A valine touched by both helices of the starting minibinder marks the site on the target, a SnoaL-like domain-containing protein from Actinomycetes. It lies among strands bordered by charged side chains. Every structure and binding effect described here comes from computation, not experiment.

Target sequence: MTAVSRNLNAAFAAGNAEAAARLFSAGAVFEDLTLRTTIQGRAAIGRYLGRALRELPYGTGASVRHVVGGEQGGGYEWKADGHTVPRGVVALELGKAGEITRLTTTWDGGLMDEGVLSSPAALSFDR

Starting binder sequence: MEEEEEEEEEEERLLRYFGRSLENQARVFRIIAEMSPGADPDAIYAVVYAEMRYFAKLFRERTGSDDVEELFEEFFREIEEEVREIYRR

Predicted structure:
Amino acid sequence: MTAVSRNLNAAFAAGNAEAAARLFSAGAVFEDLTLRTTIQGRAAIGRYLGRALRELPYGTGASVRHVVGGEQGGGYEWKADGHTVPRGVVALELGKAGEITRLTTTWDGGLMDEGVLSSPAALSFDR
Amino acid sequence: MEEEEEEEEEEERLLRYFGRSLENQARVFRIIAEMSPGADPDAIYAVVYAEMRYFAKLFRERTGSDDVEELFEEFFREIEEEVREIYRR
Repeated sequence: MTAVSRNLNAAFAAGNAEAAARLFSAGAVFEDLTLRTTIQGRAAIGRYLGRALRELPYGTGASVRHVVGGEQGGGYEWKADGHTVPRGVVALELGKAGEITRLTTTWDGGLMDEGVLSSPAALSFDR
Repeated sequence: MEEEEEEEEEEERLLRYFGRSLENQARVFRIIAEMSPGADPDAIYAVVYAEMRYFAKLFRERTGSDDVEELFEEFFREIEEEVREIYRR
């Protein structure tokens, strides 16, 4: 967990979507609970992160805190004081080679930005 | 437009927002706990518990209502029971 969380956060901090995507398994799932978005497959995750790392708060410019877990997976908190979204939490499920098989995340900014969360769920845009 | 009606609509949106946030954090917490059977439970609690208390306090300050605090206690109690088995040895 410690190595994986640090490598993932370093790739996010560098805006390096390709480096981040290489940490995932080929059939991995990336799930953002704040945005209600699920992306399947390393290639799709890489394309998503290529767009997302500049605009969404996956820990860009952040420090990793409260890392827990082991070989099966675990979680961590990231903190980015002074940013619009100052913290978030990430859960990781890992394969036997240490590759990420599932990432599930939620982040604070979405809690305070009612427009971001209510638009996809509460408005006619849902369907 | 009536101000009382607008305040009630906004309060309902805030309640749904915080309730969904609670569910999101509980789901992440359960995954972390399941993946970390030998981990320090205090580290897991620190990630989730402090955040939930902060939001309950913020909601009470803005609305004067304890509704979010009651929701957090209910959800957290269910999650805490699952993790407490790991914590107590």

The binder's first helix lays Val28, Ile31 and Ile32 on the target's strands, while the second reaches target Glu77 and Arg87. Each trial mutates the running best, initially this starting design.

What does Arg20 to Tyr do in the first helix? The arginine hydrogen-bonds to the backbone of target Thr34 and lies against the like-charged target Arg36. The prediction is about level, and the mutation is not kept. Tyrosine packs on Arg36 and hydrogen-bonds to it, but the Thr34 bond disappears, as does binder Glu51's salt bridge with target Arg87. Relief of repulsion may offset these losses.

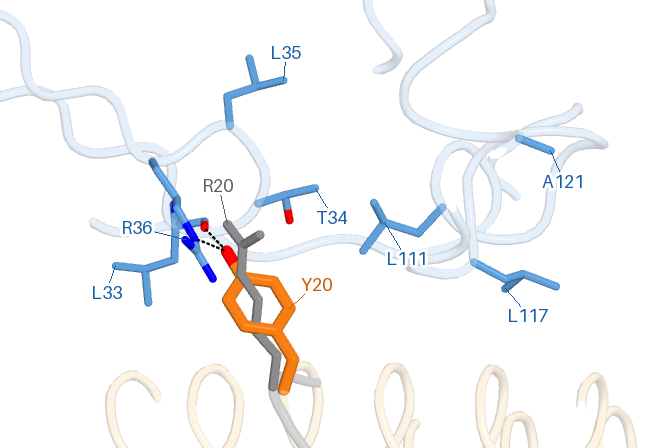
Arg20 to Tyr near target Thr34 and Arg36, with the old side chain gray, the new one orange and target residues blue. Only one of the repeated predictions is pictured each time, with dashes for its possible hydrogen bonds; a bond that most other predictions lack is treated as absent in the text.

What follows from Asp40 to Ser, at a loop position with no steady target contact? The score hardly moves, so aspartate stays. Serine makes no steady contact either, although binder Val47 trades target Val89 for Val68 and Tyr76.

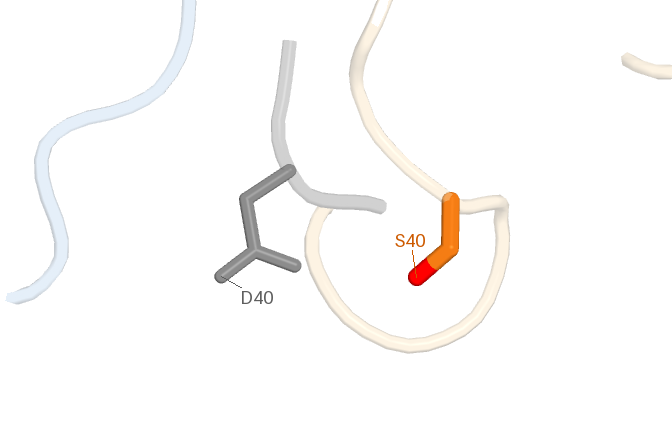
Asp40 to Ser, with the old binder laid onto the new pose and no target residue close enough to draw.

How do Arg27 to Asp and Ile32 to His fare together? In the first helix, Arg27 forms a salt bridge with target Glu31 and touches Leu33, while Ile32 rests on target Gly74, Gly75 and Ala91. The pair is inferior by the score and is dropped. The model cannot place this binder with confidence. An acid facing Glu31 or a polar ring on the glycine-rich patch could each be responsible.

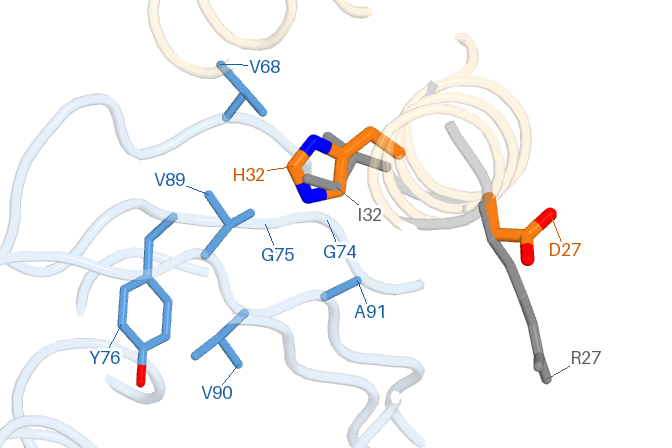
Ile32 to His and Arg27 to Asp, in a view including target Gly74, Gly75 and Ala91.

What happens with Val47 to His in the second helix, where valine touches target His66, Glu77 and Val89? This design comes out ahead in the prediction and becomes the running best. Histidine packs on Glu77 and Val89 and hydrogen-bonds to Glu77, which valine's side chain cannot do. Binder Val28 and Phe29 also gain contacts on the strands, so a closer overall fit may contribute.

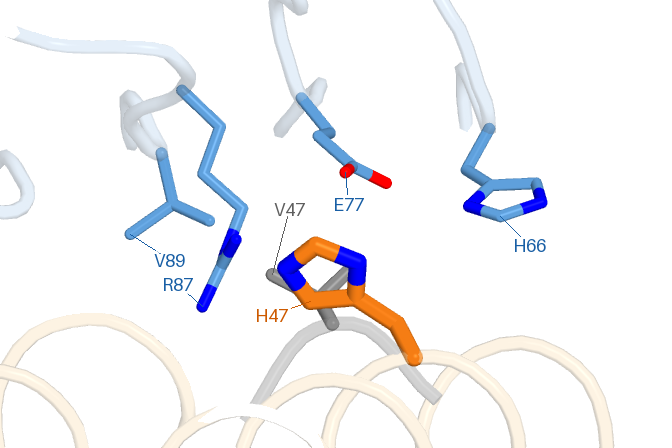
Val47 to His beside target His66, Glu77, Arg87 and Val89.

What about Ala50 to Arg with Leu58 to Arg, both in the second helix? Ala50 has no steady contact, and Leu58 touches target Leu111. The result is superior by the score, and both mutations carry forward. Arg50 packs on target His66 and forms a salt bridge with Glu77, despite the nearby positive charge of Arg87. Arg58 retains the Leu111 contact and pairs with target Asp108. Matching these acids probably helps, though neither arginine is tested alone.

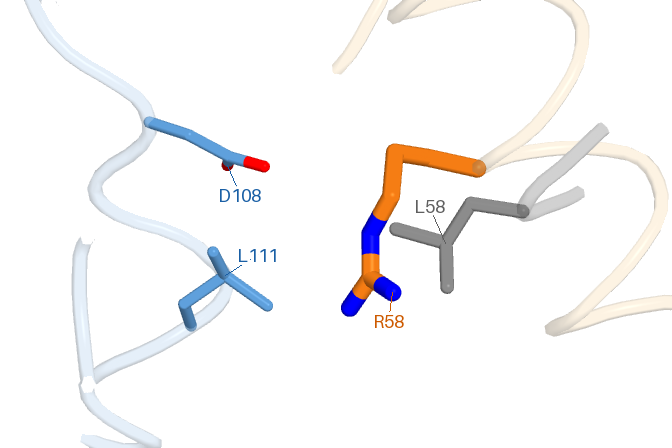
Leu58 to Arg with target Asp108 and Leu111.

Where does Arg27 to Asp with Arg50 to Leu lead? These arginines pair with target Glu31 and Glu77, respectively. The variant falls behind in the prediction, and both arginines stay. Asp27 only grazes target Leu33, and Leu50 scarcely reaches target Arg87. Losing both salt bridges is a plausible cause, but their shares cannot be separated.

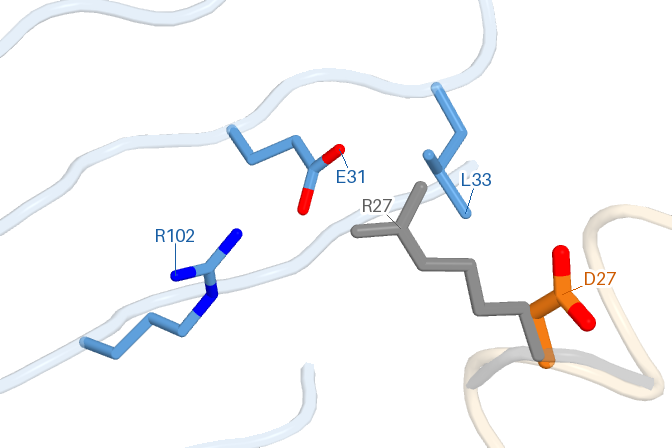
Arg27 to Asp near target Glu31, Leu33 and Arg102.

Does Phe59 to Tyr matter, at a second-helix position without steady target contact? By the score it is a tie, and the running best stands. The added hydroxyl finds no steady partner on the target in this design.

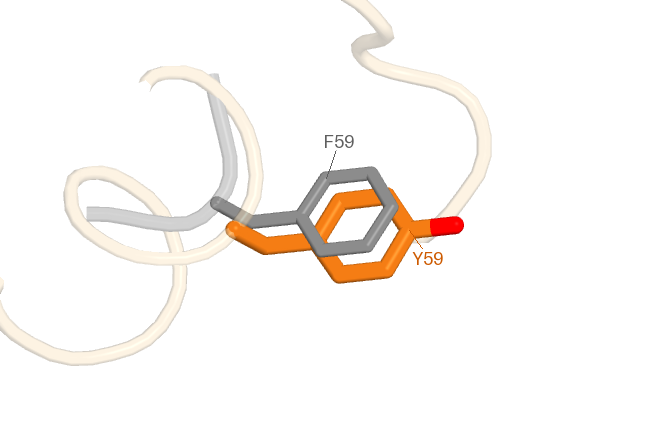
Phe59 to Tyr, with no target residue near enough to show.

What is the effect of Met35 to Thr, where the first helix meets target Gln72, Gly73 and Glu93? The two designs finish about even, and methionine is retained. The shorter threonine keeps the Gly73 contact and hydrogen-bonds to the backbone of target Gly74, perhaps compensating for the packing it gives up.

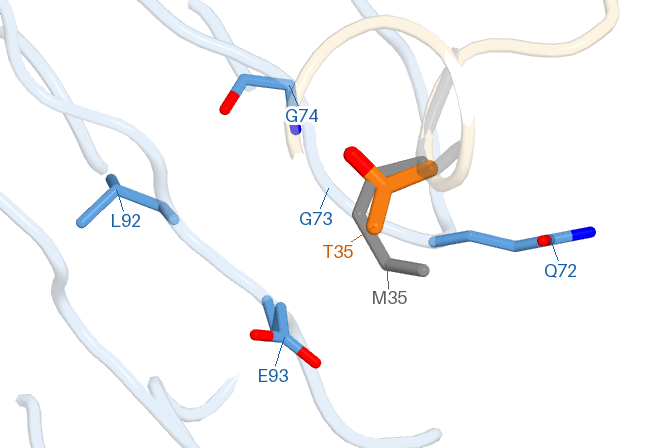
Met35 to Thr among target Gln72, Gly73, Gly74 and Glu93.

How does the second helix respond to Tyr54 to Ala? The tyrosine packs on target Arg87 and Asp108 and hydrogen-bonds to the latter. Alanine proves inferior by the score and is discarded. It makes no steady contact, and binder His47 also loses its hold on target His66. The large ring probably helps seat this helix.

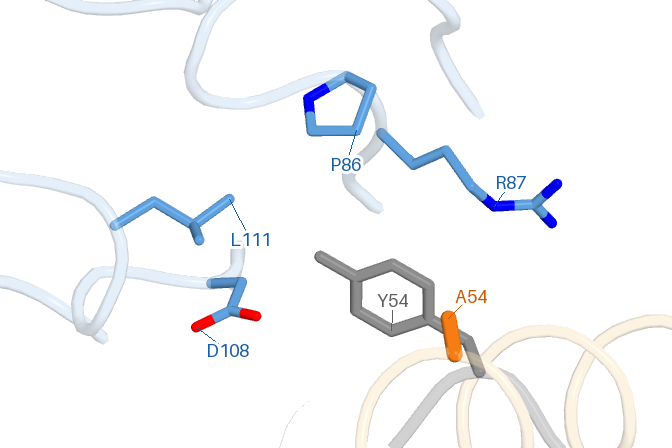
Tyr54 to Ala near target Pro86, Arg87, Asp108 and Leu111.

What comes of Ala43 to Asp, at a second-helix position that just brushes target Val68? The prediction is essentially unchanged, so alanine remains. Aspartate brushes the same valine, suggesting that this position is too peripheral for the charge to count.

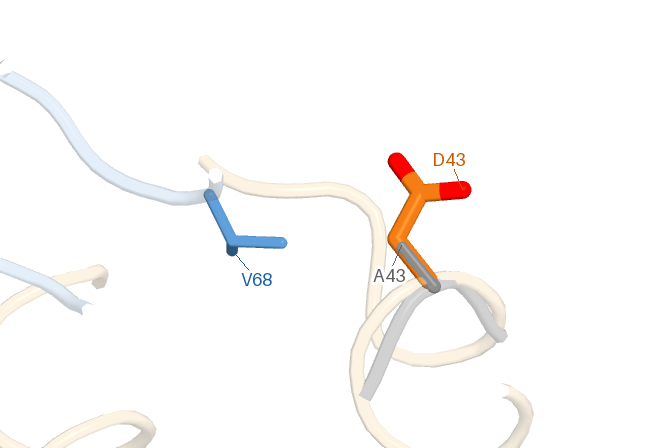
Ala43 to Asp beside target Val68.

How does Pro37 to Tyr combine with His47 to Gln? The loop proline touches target Gln72, while the histidine now packs on target His66, Tyr76 and Glu77 and hydrogen-bonds to the His66 backbone. The combination comes out behind in the prediction and is set aside. Tyr37 has no steady contact, and Gln47 keeps the backbone bond but packs only on Glu77. Reduced packing at either position, or a loop loosened by losing proline, may explain it.

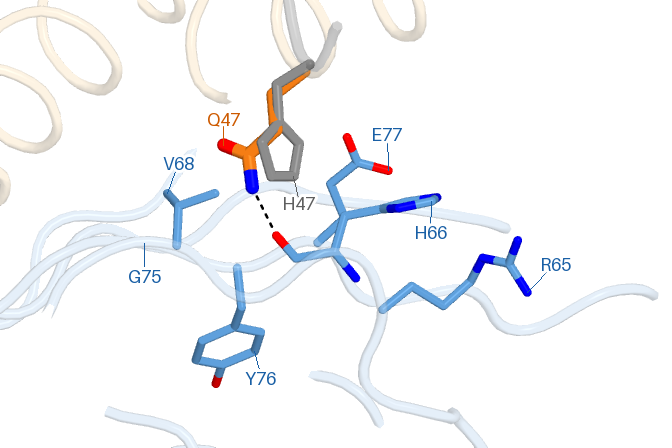
His47 to Gln near target His66, Tyr76 and Glu77.

What results from Leu14 to Ile with Tyr54 to Asp? Leu14, in the first helix, has no steady target contact, whereas Tyr54 lies against target Arg87 and Asp108. The score ranks this variant as inferior, and neither mutation is kept. Ile14 likewise stays clear of the target. Asp54 forms a salt bridge with Arg87, but the ring's packing is gone and binder His47 again leaves target His66. As with alanine, lost bulk is a likely cause, though Ile14 may play a part.

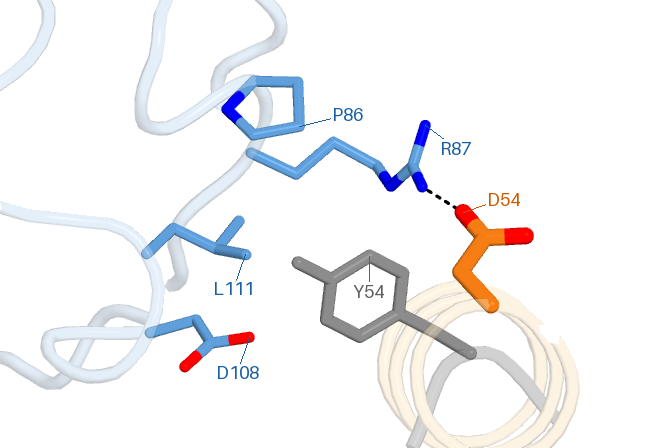
Tyr54 to Asp near target Arg87 and Asp108.

What happens when Tyr17 to Lys accompanies His47 to Met? Tyr17, in the first helix, hydrogen-bonds to target Asp108 and the backbone of Gly109 and Gly110. His47 contacts target His66, Tyr76 and Glu77. The prediction puts the pair ahead, making it the running best. Lys17 has no steady contact, while Met47 packs on target Val68, Tyr76 and Glu77. Methionine's flexible, nonpolar chain may suit that surface, but neither mutation is isolated, and the contacts do not explain why shedding so many hydrogen bonds is tolerated.

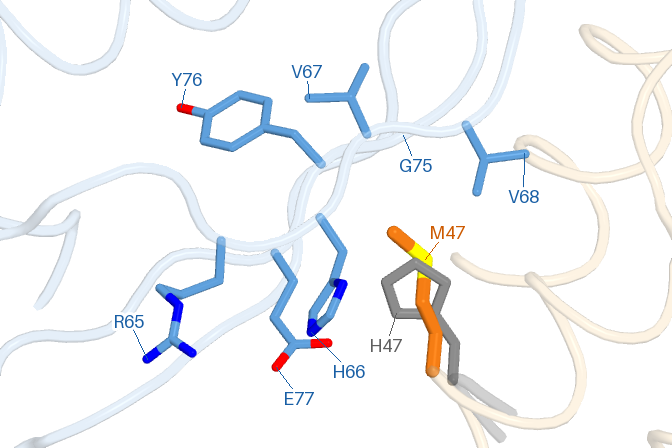
His47 to Met with target His66, Val68, Tyr76 and Glu77.

How do Glu51 to Pro and Tyr54 to His affect the second helix? Glu51 pairs with target Arg87 and touches Val89, and Tyr54 now rests on target Pro86 and Arg87. This design comes out far behind in the prediction and is abandoned. The binder shifts on the target: Pro51 packs on Arg87, His54 has no steady contact, and binder Arg50 loses target His66 and Glu77. Proline lacks the backbone hydrogen a helix needs, so distortion may compound the loss of tyrosine.

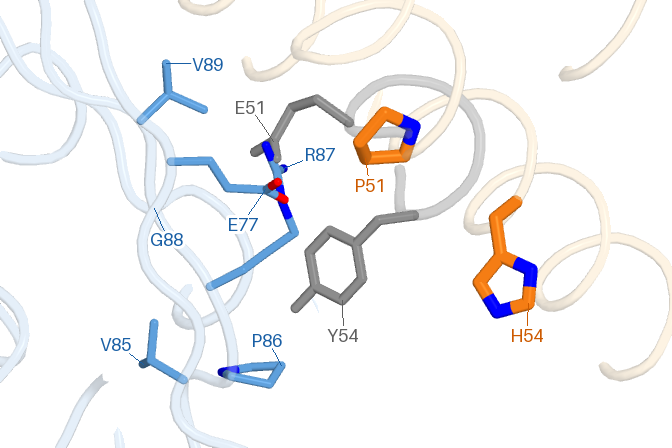
Glu51 to Pro and Tyr54 to His near target Glu77, Pro86, Arg87 and Val89.

What does Phe29 to Trp bring to the first helix, where phenylalanine touches target Val89? Tryptophan is inferior by the score, so phenylalanine stays. The larger ring still packs on Val89, but binder Glu51 no longer does, which suggests crowding.

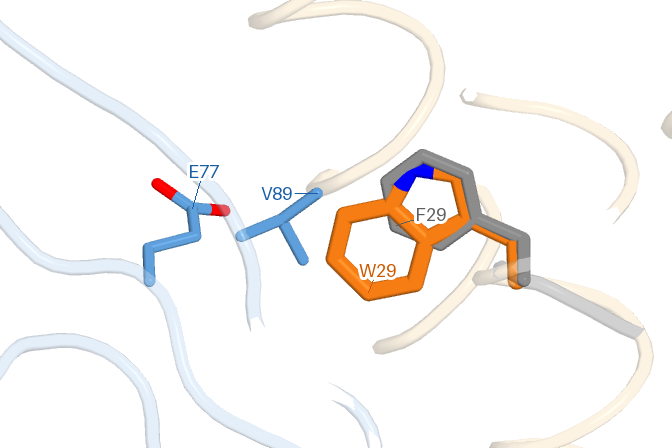
Phe29 to Trp beside target Glu77 and Val89.

What is the joint effect of Ser21 to His, Glu51 to Gln, Phe55 to Leu and Phe59 to Tyr? Ser21 and Phe59 have no steady contact, Glu51 meets target Arg87 and Val89, and Phe55 touches target Asp108. The set is superior by the score, and all four are kept. Gln51 gives up the salt bridge but still touches Val89 and hydrogen-bonds to target Glu77 and the Gly88 backbone. His21 and Leu55 pack on Asp108, and Tyr59 hydrogen-bonds to it. An amide may suit the space between opposite charges better than an acid, but no single mutation can take the credit. Tyr59 made no difference alone earlier, so its new bond probably depends on the changed surroundings.

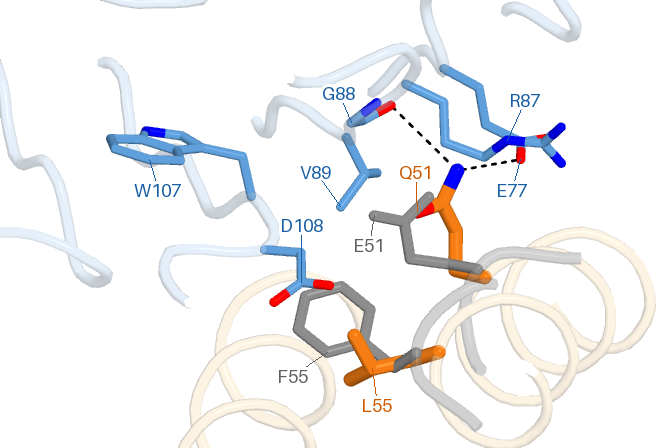
Glu51 to Gln and Phe55 to Leu near target Glu77, Gly88, Val89 and Asp108.

This last design is the overall best, far ahead of the start in the prediction and with a confidently modelled interface. It carries Lys17, His21, Met47, Arg50, Gln51, Leu55, Arg58 and Tyr59.

Final binder sequence: MEEEEEEEEEEERLLRKFGRHLENQARVFRIIAEMSPGADPDAIYAMVYRQMRYLAKRYRERTGSDDVEELFEEFFREIEEEVREIYRR

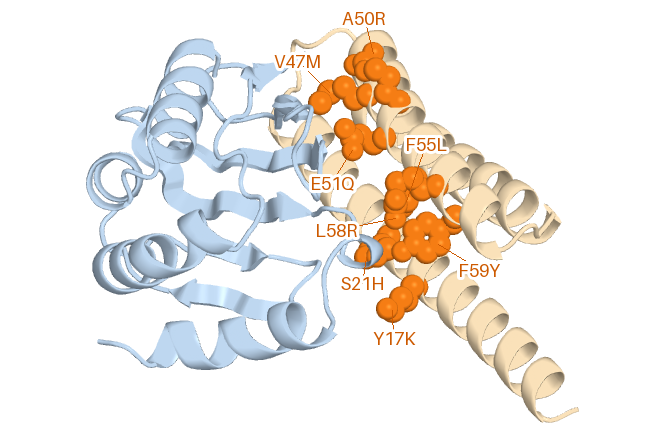
The whole final complex, with the target pale blue, the binder pale orange and side chains that differ from the start as orange spheres.

For this target, the predictions favor a nonpolar center with partners for the surrounding acids. In the binder's first helix, Val28, Phe29, Ile31 and Ile32 cover the strands around target Val89 and Ala91. Arg20 and Asn24 bond to the backbone at target Leu33, and Arg27 meets target Glu31. In the second helix, the favored arrangement has a sizeable side chain such as methionine at 47, arginine at 50 and an amide at 51 around target Glu77. It also has tyrosine at 54 against target Arg87, and Leu55, Arg58 and Tyr59 around target Asp108. Several of these preferences rest on combined mutations or modelled contacts alone.

Binder positions 20, 35, 40 and 43 tolerate the substitutions tried. The predictions disfavor shrinking Tyr54 or enlarging Phe29 to tryptophan. With less certainty, since they appear only in pairs, they also argue against an acid at 27, histidine at 32, leucine at 50 and proline at 51.